User: The target is 5-hydroxyisourate hydrolase from the Burkholderia cepacia complex: MTGISTHLLDVTSGKPIVGVRIELFDLDARPPVLVARAASNADGRNDAPMMSGDLARSGTFELRFHLGAYFTAPDALLDVVAVRFTVTDPAQHYHVPLLCTPWYASVYRGS

The starting design is a 92-residue minibinder: SDLSGLTFEELFVRFQLLHQDLIAWLKEYDREAYERAKEAKKNGFLDEDDPYYYDDEFEREFYKTLRKFAKKFRALFKAMREAQKRERAAQQ

Folding the sequences together gives this model.
Amino acid sequence: MTGISTHLLDVTSGKPIVGVRIELFDLDARPPVLVARAASNADGRNDAPMMSGDLARSGTFELRFHLGAYFTAPDALLDVVAVRFTVTDPAQHYHVPLLCTPWYASVYRGS
Amino acid sequence: SDLSGLTFEELFVRFQLLHQDLIAWLKEYDREAYERAKEAKKNGFLDEDDPYYYDDEFEREFYKTLRKFAKKFRALFKAMREAQKRERAAQQ
């Protein structure tokens, strides 16, 4: 199994984050190249793995999560959260969830 | 529980511990979904390309637990904001 997936969760509400634009960039390219787009669905996930199958490759990549339109609190801090990570074995699946509030985010590799 | 007597630093430690518990639980949830996908593929229910299997009941239990975490996080964030206000006032 290959490709990259995510899961966007609002830590304060305990609900999935829906409708957030997600971009995946290849940073080994000069200039960096957009290689996939997704939007978080009703479950807070991308519908299909990004960069899967024949598209899978090793390298340095960056996920960009466009949270600014989602959080409407007047004191919300976050606009775009960018996560740079390395794919060393493109035959593996990389699950990279994002935990959010309007004022912080954290990221981890899932299983 | 009563968080009102704690400093911001003490509350931040409690936040870090709760966050670690959440991450550990989320990793276990995804591991379980991975194992469910293996069984579903063996039985012909799921495409070989899908890394995880999340049926409706499994997802309902997930969000029920996540909401319990969220309640604890909301209490901590409220206490942390209150501690920050007290500590700023004391510095002025």

How does it sit?

Model: Its first helix lies against target L99, Y104 and Y108, its second covers the stretch from target H7 to P16, and the connecting loop reaches target M1, R45 and H93. All structures and effects here come from prediction, with no binding measured.

User: Call the best binder so far the parent sequence. Its I23 touches target Y108, and its L66 touches target L9 and G14. Is I23L with L66M harmful or helpful to the complex?

Model: Harmful, by prediction. Binder L23 keeps its contact, but M66 loses target L9, and binder Y63 loses target H7 and L9. Poorer packing there may be responsible, though neither substitution is isolated.

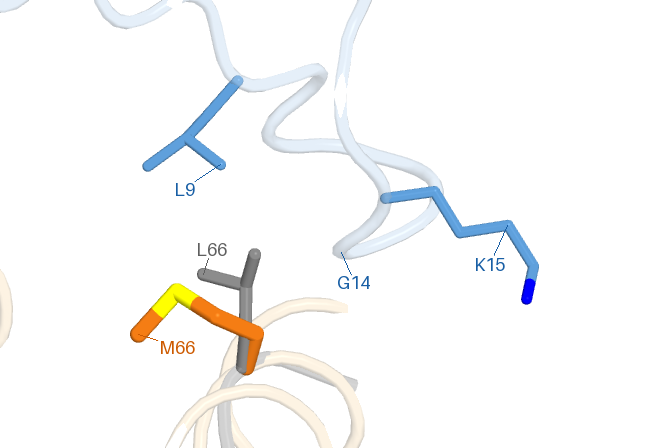
L66M beside target L9, G14 and K15, with the old side chain gray, the new one orange and target residues blue. Throughout, dashed lines are the polar contacts of just the one model drawn; the text counts only contacts that most of the models share.

User: Binder L22 rests on target L99, and P51 on target M1 and H93. Weaker or stronger: the binder with L22V and P51Q?

Model: Predicted weaker. Glutamine keeps both partners, but the shorter valine scarcely reaches target L99, which may loosen the fit. Binder Y63 again loses target H7 and L9.

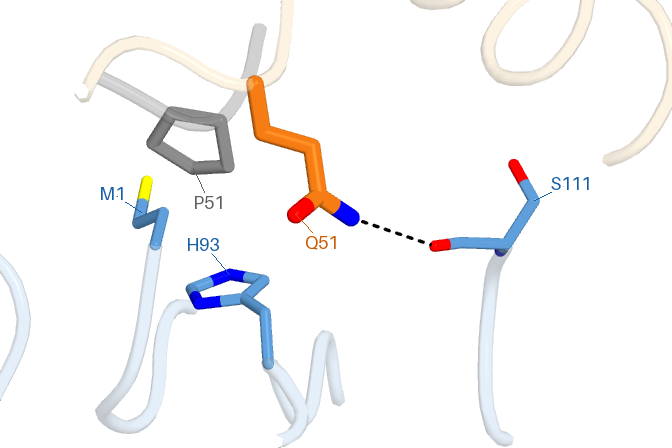
P51Q with target M1, H93 and S111.

User: Binder L66 meets target L9 and G14, while F77 meets target T12, T101 and Y104. Where does the L66F, F77Y mutant land relative to the parent sequence?

Model: Above it in the predictions, so both substitutions are carried forward. The ring at 66 adds target D10 and V11, while the tyrosine keeps its packing and hydrogen-bonds to target Y104. Broader coverage, the new hydroxyl or both could explain the gain.

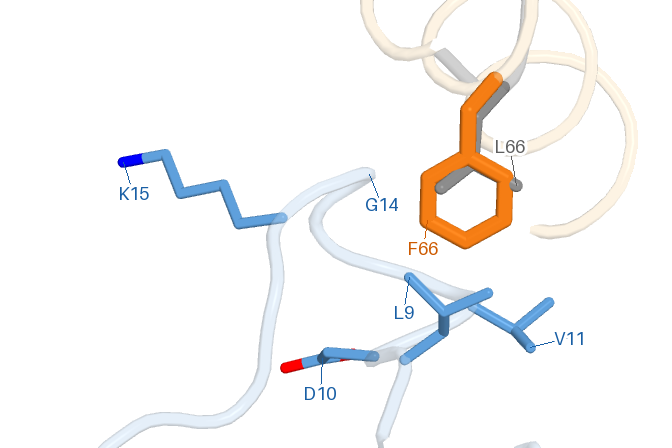
L66F with target L9, D10, V11 and G14.

User: Binder K41 grazes target M1, A70 target V11 through G14, and R81 target W103. Do K41T, A70Y and R81M improve recognition?

Model: No, predicted recognition worsens greatly. The binder cannot be placed reliably, so there are no contacts to interpret. Tyrosine may be too bulky at 70, but that is conjecture.

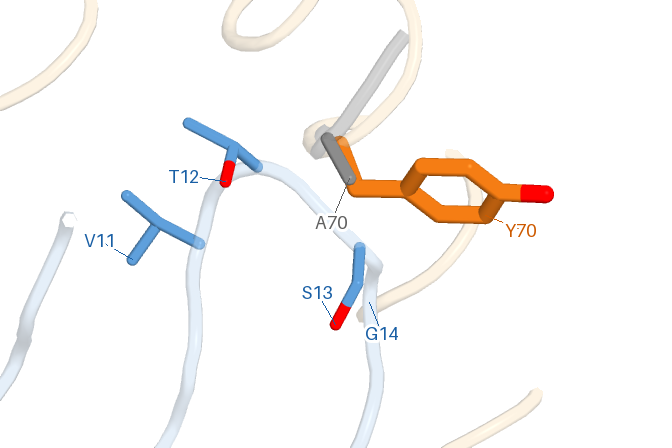
A70Y with target V11, T12, S13 and G14.

User: Binder H19 hydrogen-bonds to target S106, Y54 bonds to and rests on target R45, and A70 skims target V11 through G14. Are H19I, Y54D and A70V harmful or helpful?

Model: Neither; the prediction is roughly neutral, and the parent sequence stays. Isoleucine meets target Y104 and valine meets target V11 and G14, while aspartate has no stable partner. New packing may offset the lost hydrogen bonds.

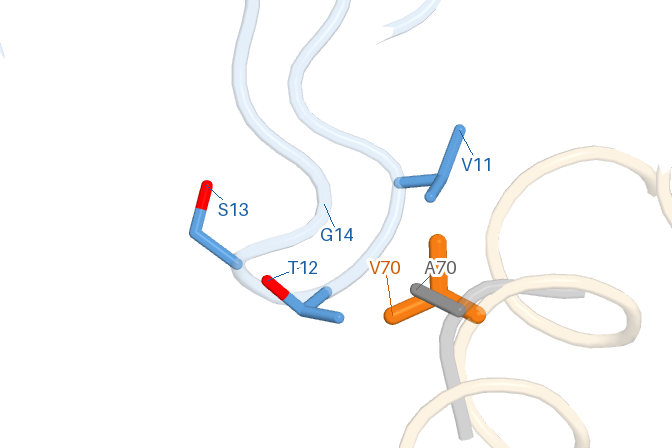
A70V with target V11, T12, S13 and G14.

User: Binder F66 covers target L9, D10, V11 and G14, and F73 touches target V11. Weaker or stronger with F66V and F73Y?

Model: Neither, as modelled, so they are not kept. Valine retains only target L9 and G14, but tyrosine adds target T12, and binder H19 and I23 gain target L99. Those gains may compensate for the missing ring.

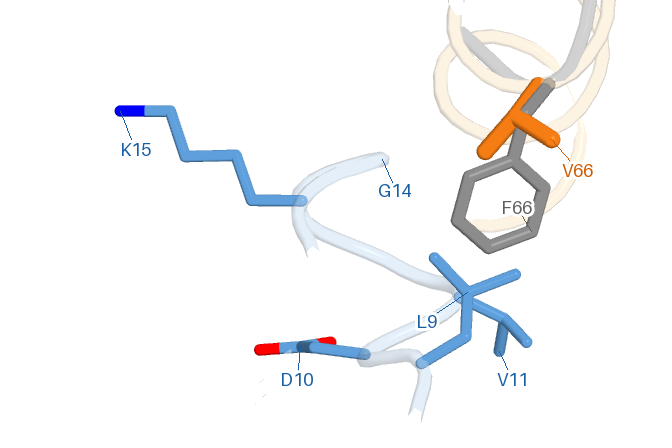
F66V with target L9, D10, V11 and G14.

User: Binder K27 lies against target Y108 and G110, and F66 against target L9 through V11 and G14. Where does the K27M, F66M mutant land?

Model: Below the parent sequence, by prediction. Binder M27 keeps only target Y108, and M66 only target G14. Binder Y63 also loses hydrogen bonds to target H7 and the D43 backbone, suggesting that the disturbance spreads along the helix.

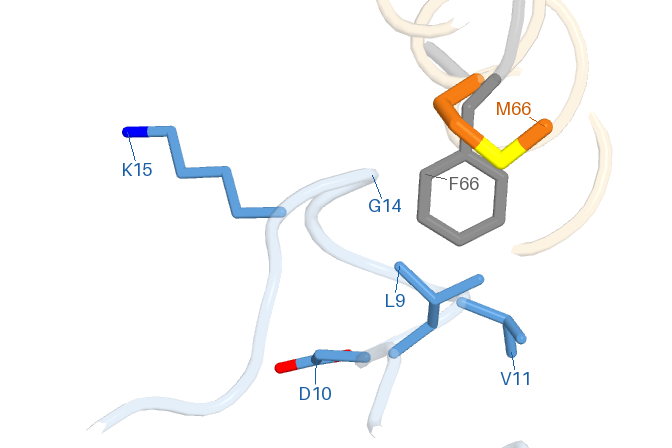
F66M with target L9, D10, V11 and G14.

User: Binder Q20, D56 and Q84 make no lasting contact with the target. Do Q20A, D56P and Q84A improve recognition?

Model: Yes, predicted recognition improves, and this becomes the parent sequence. The new residues also lack stable contacts, but hydrogen bonds appear from binder K27, Y29 and D30 to the target's R109 backbone, R45 and Y108, respectively. The effect is presumably indirect: alanine favors helices, and proline can suit a helix's start.

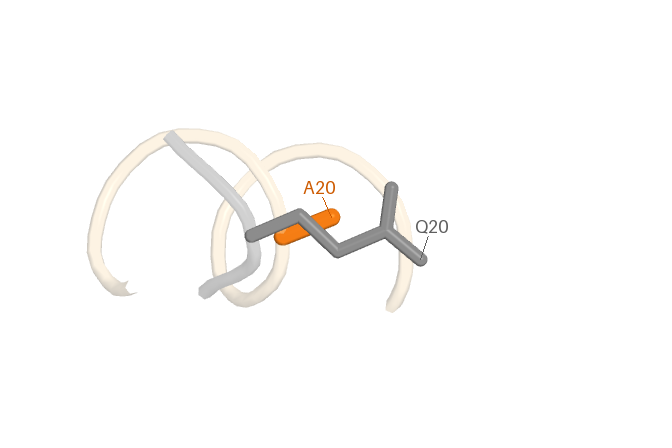
Q20A, with no target residue near enough to draw.

User: Binder L26 contacts target L99 and Y108, K27 contacts target Y108 and the R109 backbone, and E48 brushes target M1. Are L26V, K27M and E48P harmful or helpful?

Model: Very harmful in the prediction. Valine only grazes target Y108, methionine keeps that residue but loses the backbone hydrogen bond, and proline has no regular partner. Shortening residue 26 plausibly leaves a hydrophobic patch poorly covered, though all three may contribute.

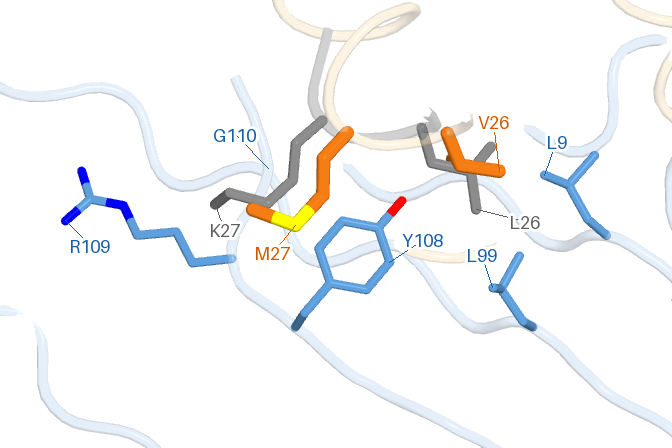
K27M and L26V with target L99, Y108 and R109.

User: Binder I23 touches target Y108, K41 just reaches target M1, and F66 spans target L9 through V11 and G14. Weaker or stronger with I23L, K41R and F66M?

Model: Weaker, as computed. Leucine holds target Y108 and arginine settles against target M1, but methionine gives up target D10 and V11. That loss may matter, as may the broken salt bridge between binder E59 and target R45.

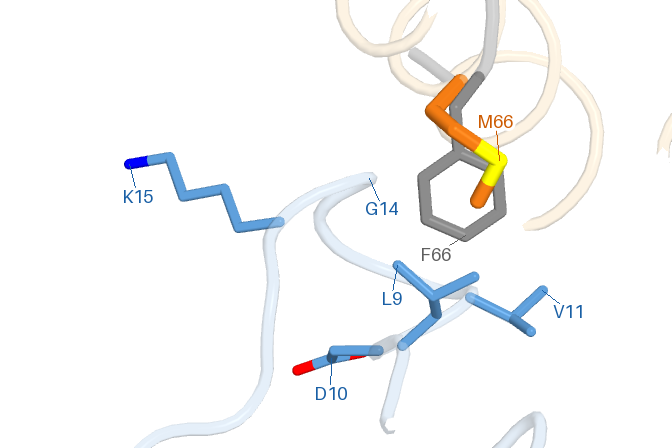
F66M with target L9, D10, V11 and G14.

User: Binder Y34 leans on target M1 and S111, and R81 forms a salt bridge with target D75. Where does the Y34A, R81A mutant land?

Model: It is predicted above the parent sequence and replaces it. Both alanines largely let go of the target, yet binder D30 gains packing against target Y108, and the backbone of binder R31 hydrogen-bonds to target S111. Removing bulk may let the target's tail settle closer.

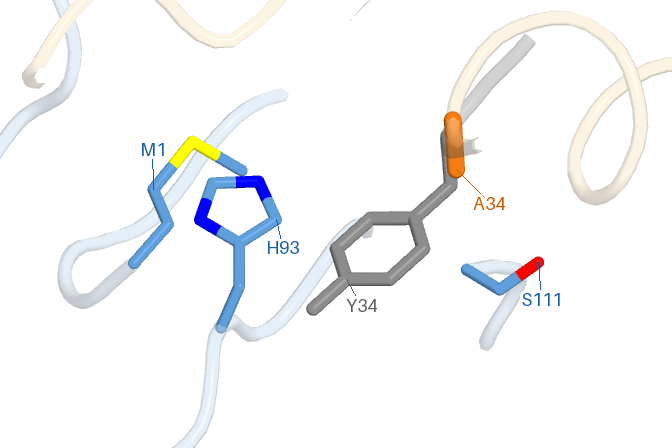
Y34A with target M1, H93 and S111.

User: Binder F15 sits on target Y104, F66 on target L9 through V11 and G14, and R67 on target G14. Do F15Y, F66I and R67V improve recognition?

Model: No, modelled recognition worsens sharply. Tyrosine hardly meets target Y104, and isoleucine and valine touch only target G14. Thinner packing on both helices is a likely cause.

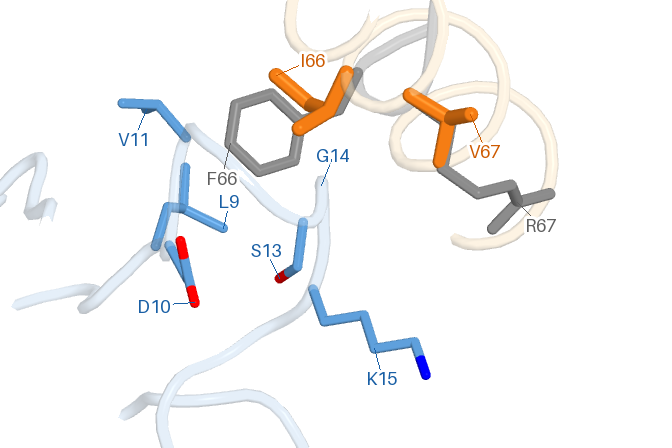
F66I and R67V with target L9, D10, V11 and G14.

User: Binder D30 contacts target H95, Y108 and G110, hydrogen-bonding to that tyrosine, while D50 skims target M1 and D47. Are D30S and D50Y harmful or helpful?

Model: Predicted to be very harmful. Serine keeps only target G110. The new tyrosine reaches target S5 and P49 and bonds to the target's N46 backbone, but this apparently cannot replace the aspartate's network, or is itself disruptive.

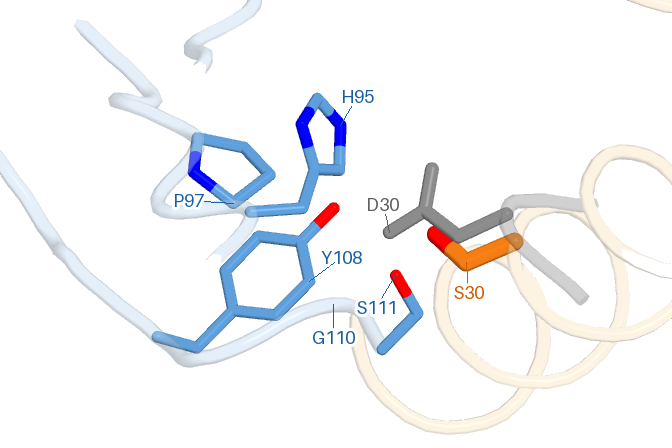
D30S with target H95, Y108 and G110.

User: Binder E48 lightly touches target M1, and F66 covers target L9 through V11 and G14. Weaker or stronger with E48P and F66L?

Model: Expected to be weaker. Proline makes no consistent contact, and leucine loses target D10 and V11. This fits a benefit from the ring's reach, although a stiffer loop could also contribute.

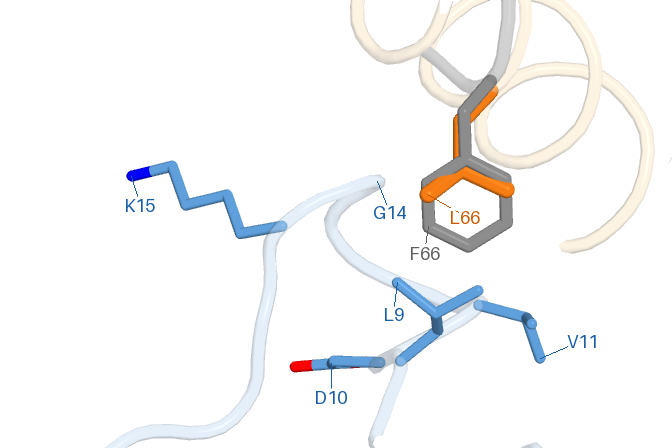
F66L with target L9, D10, V11 and G14.

User: Binder D49 grazes target P49, and F62 rests on target H7 and L9. Binder Y63 hydrogen-bonds to target H7 and D43 and lies against target L9, K15 and P16. Where does the D49T, F62Y, Y63K mutant land?

Model: Far below the parent sequence, by prediction. Threonine only brushes the target, binder Y62 loses target L9, and lysine finds no stable partner. Losing a residue that supplies both ring packing and hydrogen bonds at 63 is probably costly.

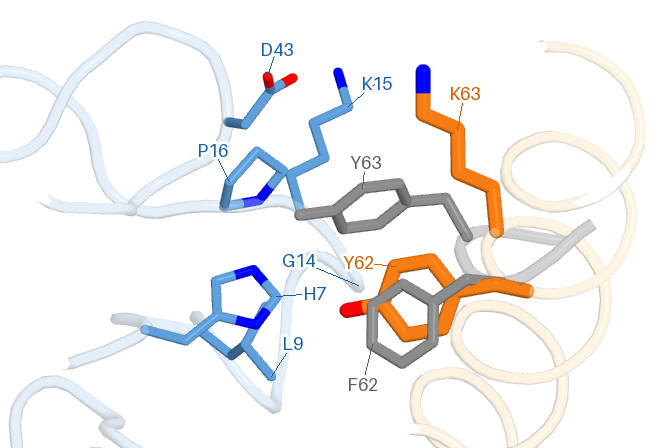
Y63K and F62Y with target H7, L9, P16 and D43.

User: Binder L26 touches target L99 and Y108, and K41 brushes target M1. Do L26V and K41D improve recognition?

Model: No, computed recognition is much worse. Valine loses target L99, aspartate has no lasting contact, and binder D30 loses packing against target H95 and Y108. Both mutants containing L26V fare badly, suggesting that valine is too short, though it never appears alone.

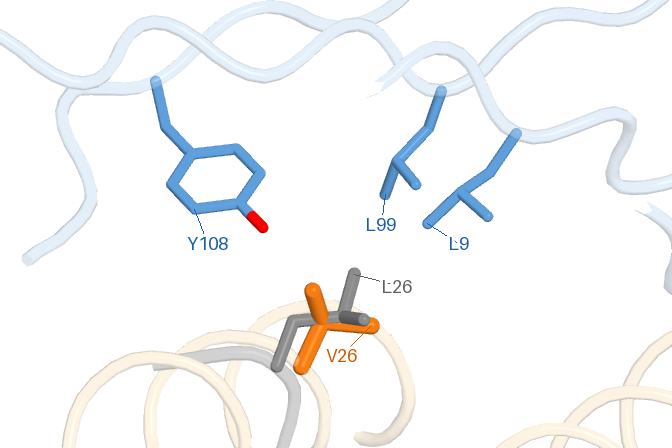
L26V with target L9, L99 and Y108.

User: Binder L22 now touches target V11, and L26 meets target L99 and Y108. Are L22M and L26Y harmful or helpful?

Model: Very harmful, as modelled, despite added contacts. Methionine gains target L99, while tyrosine gains target L9 and P97 and a hydrogen bond to target H7. However, binder I23 and D30 lose packing against target Y108. Position 26 may need an intermediate size, with tyrosine displacing its neighbors and valine falling short.

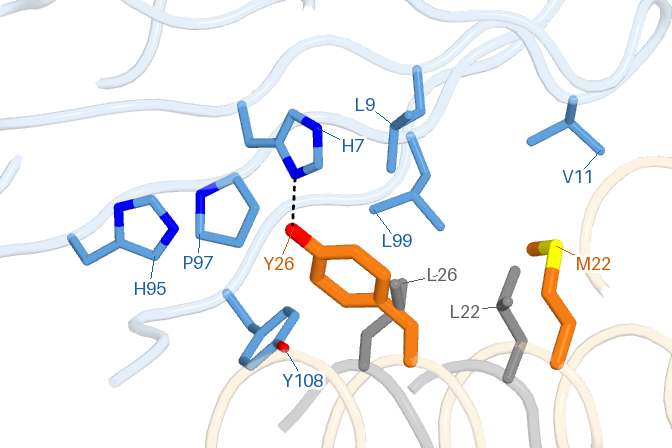
L26Y and L22M with target H7, V11, L99 and Y108.

User: Which design is best overall?

Model: The one carrying Q20A, Y34A, D56P, L66F, F77Y, R81A and Q84A. It is predicted to be far better than the start, with a confidently modelled interface: SDLSGLTFEELFVRFQLLHADLIAWLKEYDREAAERAKEAKKNGFLDEDDPYYYDPEFEREFYKTFRKFAKKFRALYKAMAEAAKRERAAQQ

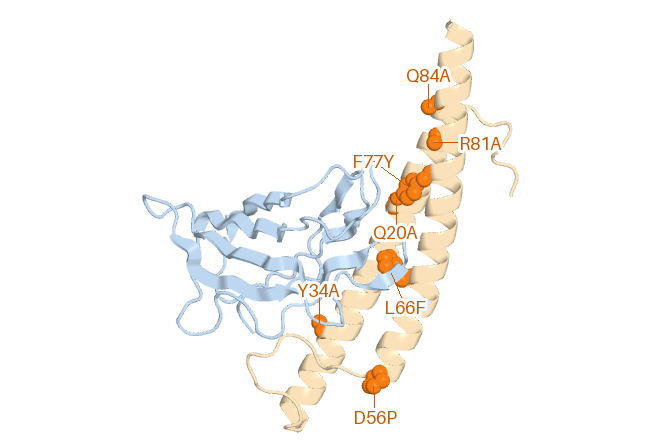
The final complex, with the target pale blue, the binder pale orange and side chains that differ from the start as orange spheres.

User: What does this target want from a binder?

Model: The predictions favor an aromatic face on the second helix. Binder F62, F66 and F73 cover the target strand from H7 to V11, binder Y63 bonds to target H7 and D43, and binder Y77 bonds to target Y104.

On the first helix, they favor phenylalanine at 15 against target Y104, a medium-sized leucine at 26 against target L99 and Y108, and aspartate at 30 bonding to target Y108. Alanines at 20, 34, 81 and 84 and proline at 56 accompany gains with little direct contact.

They disfavor mutants with valine or tyrosine at 26, serine at 30, lysine at 63 or tyrosine at 70. Aliphatic replacements for binder F66 also fare worse, except for valine paired with F73Y. Because every mutant combines substitutions, these preferences are inferences, but the predictions generally favor keeping the central packing intact over adding contacts at its expense.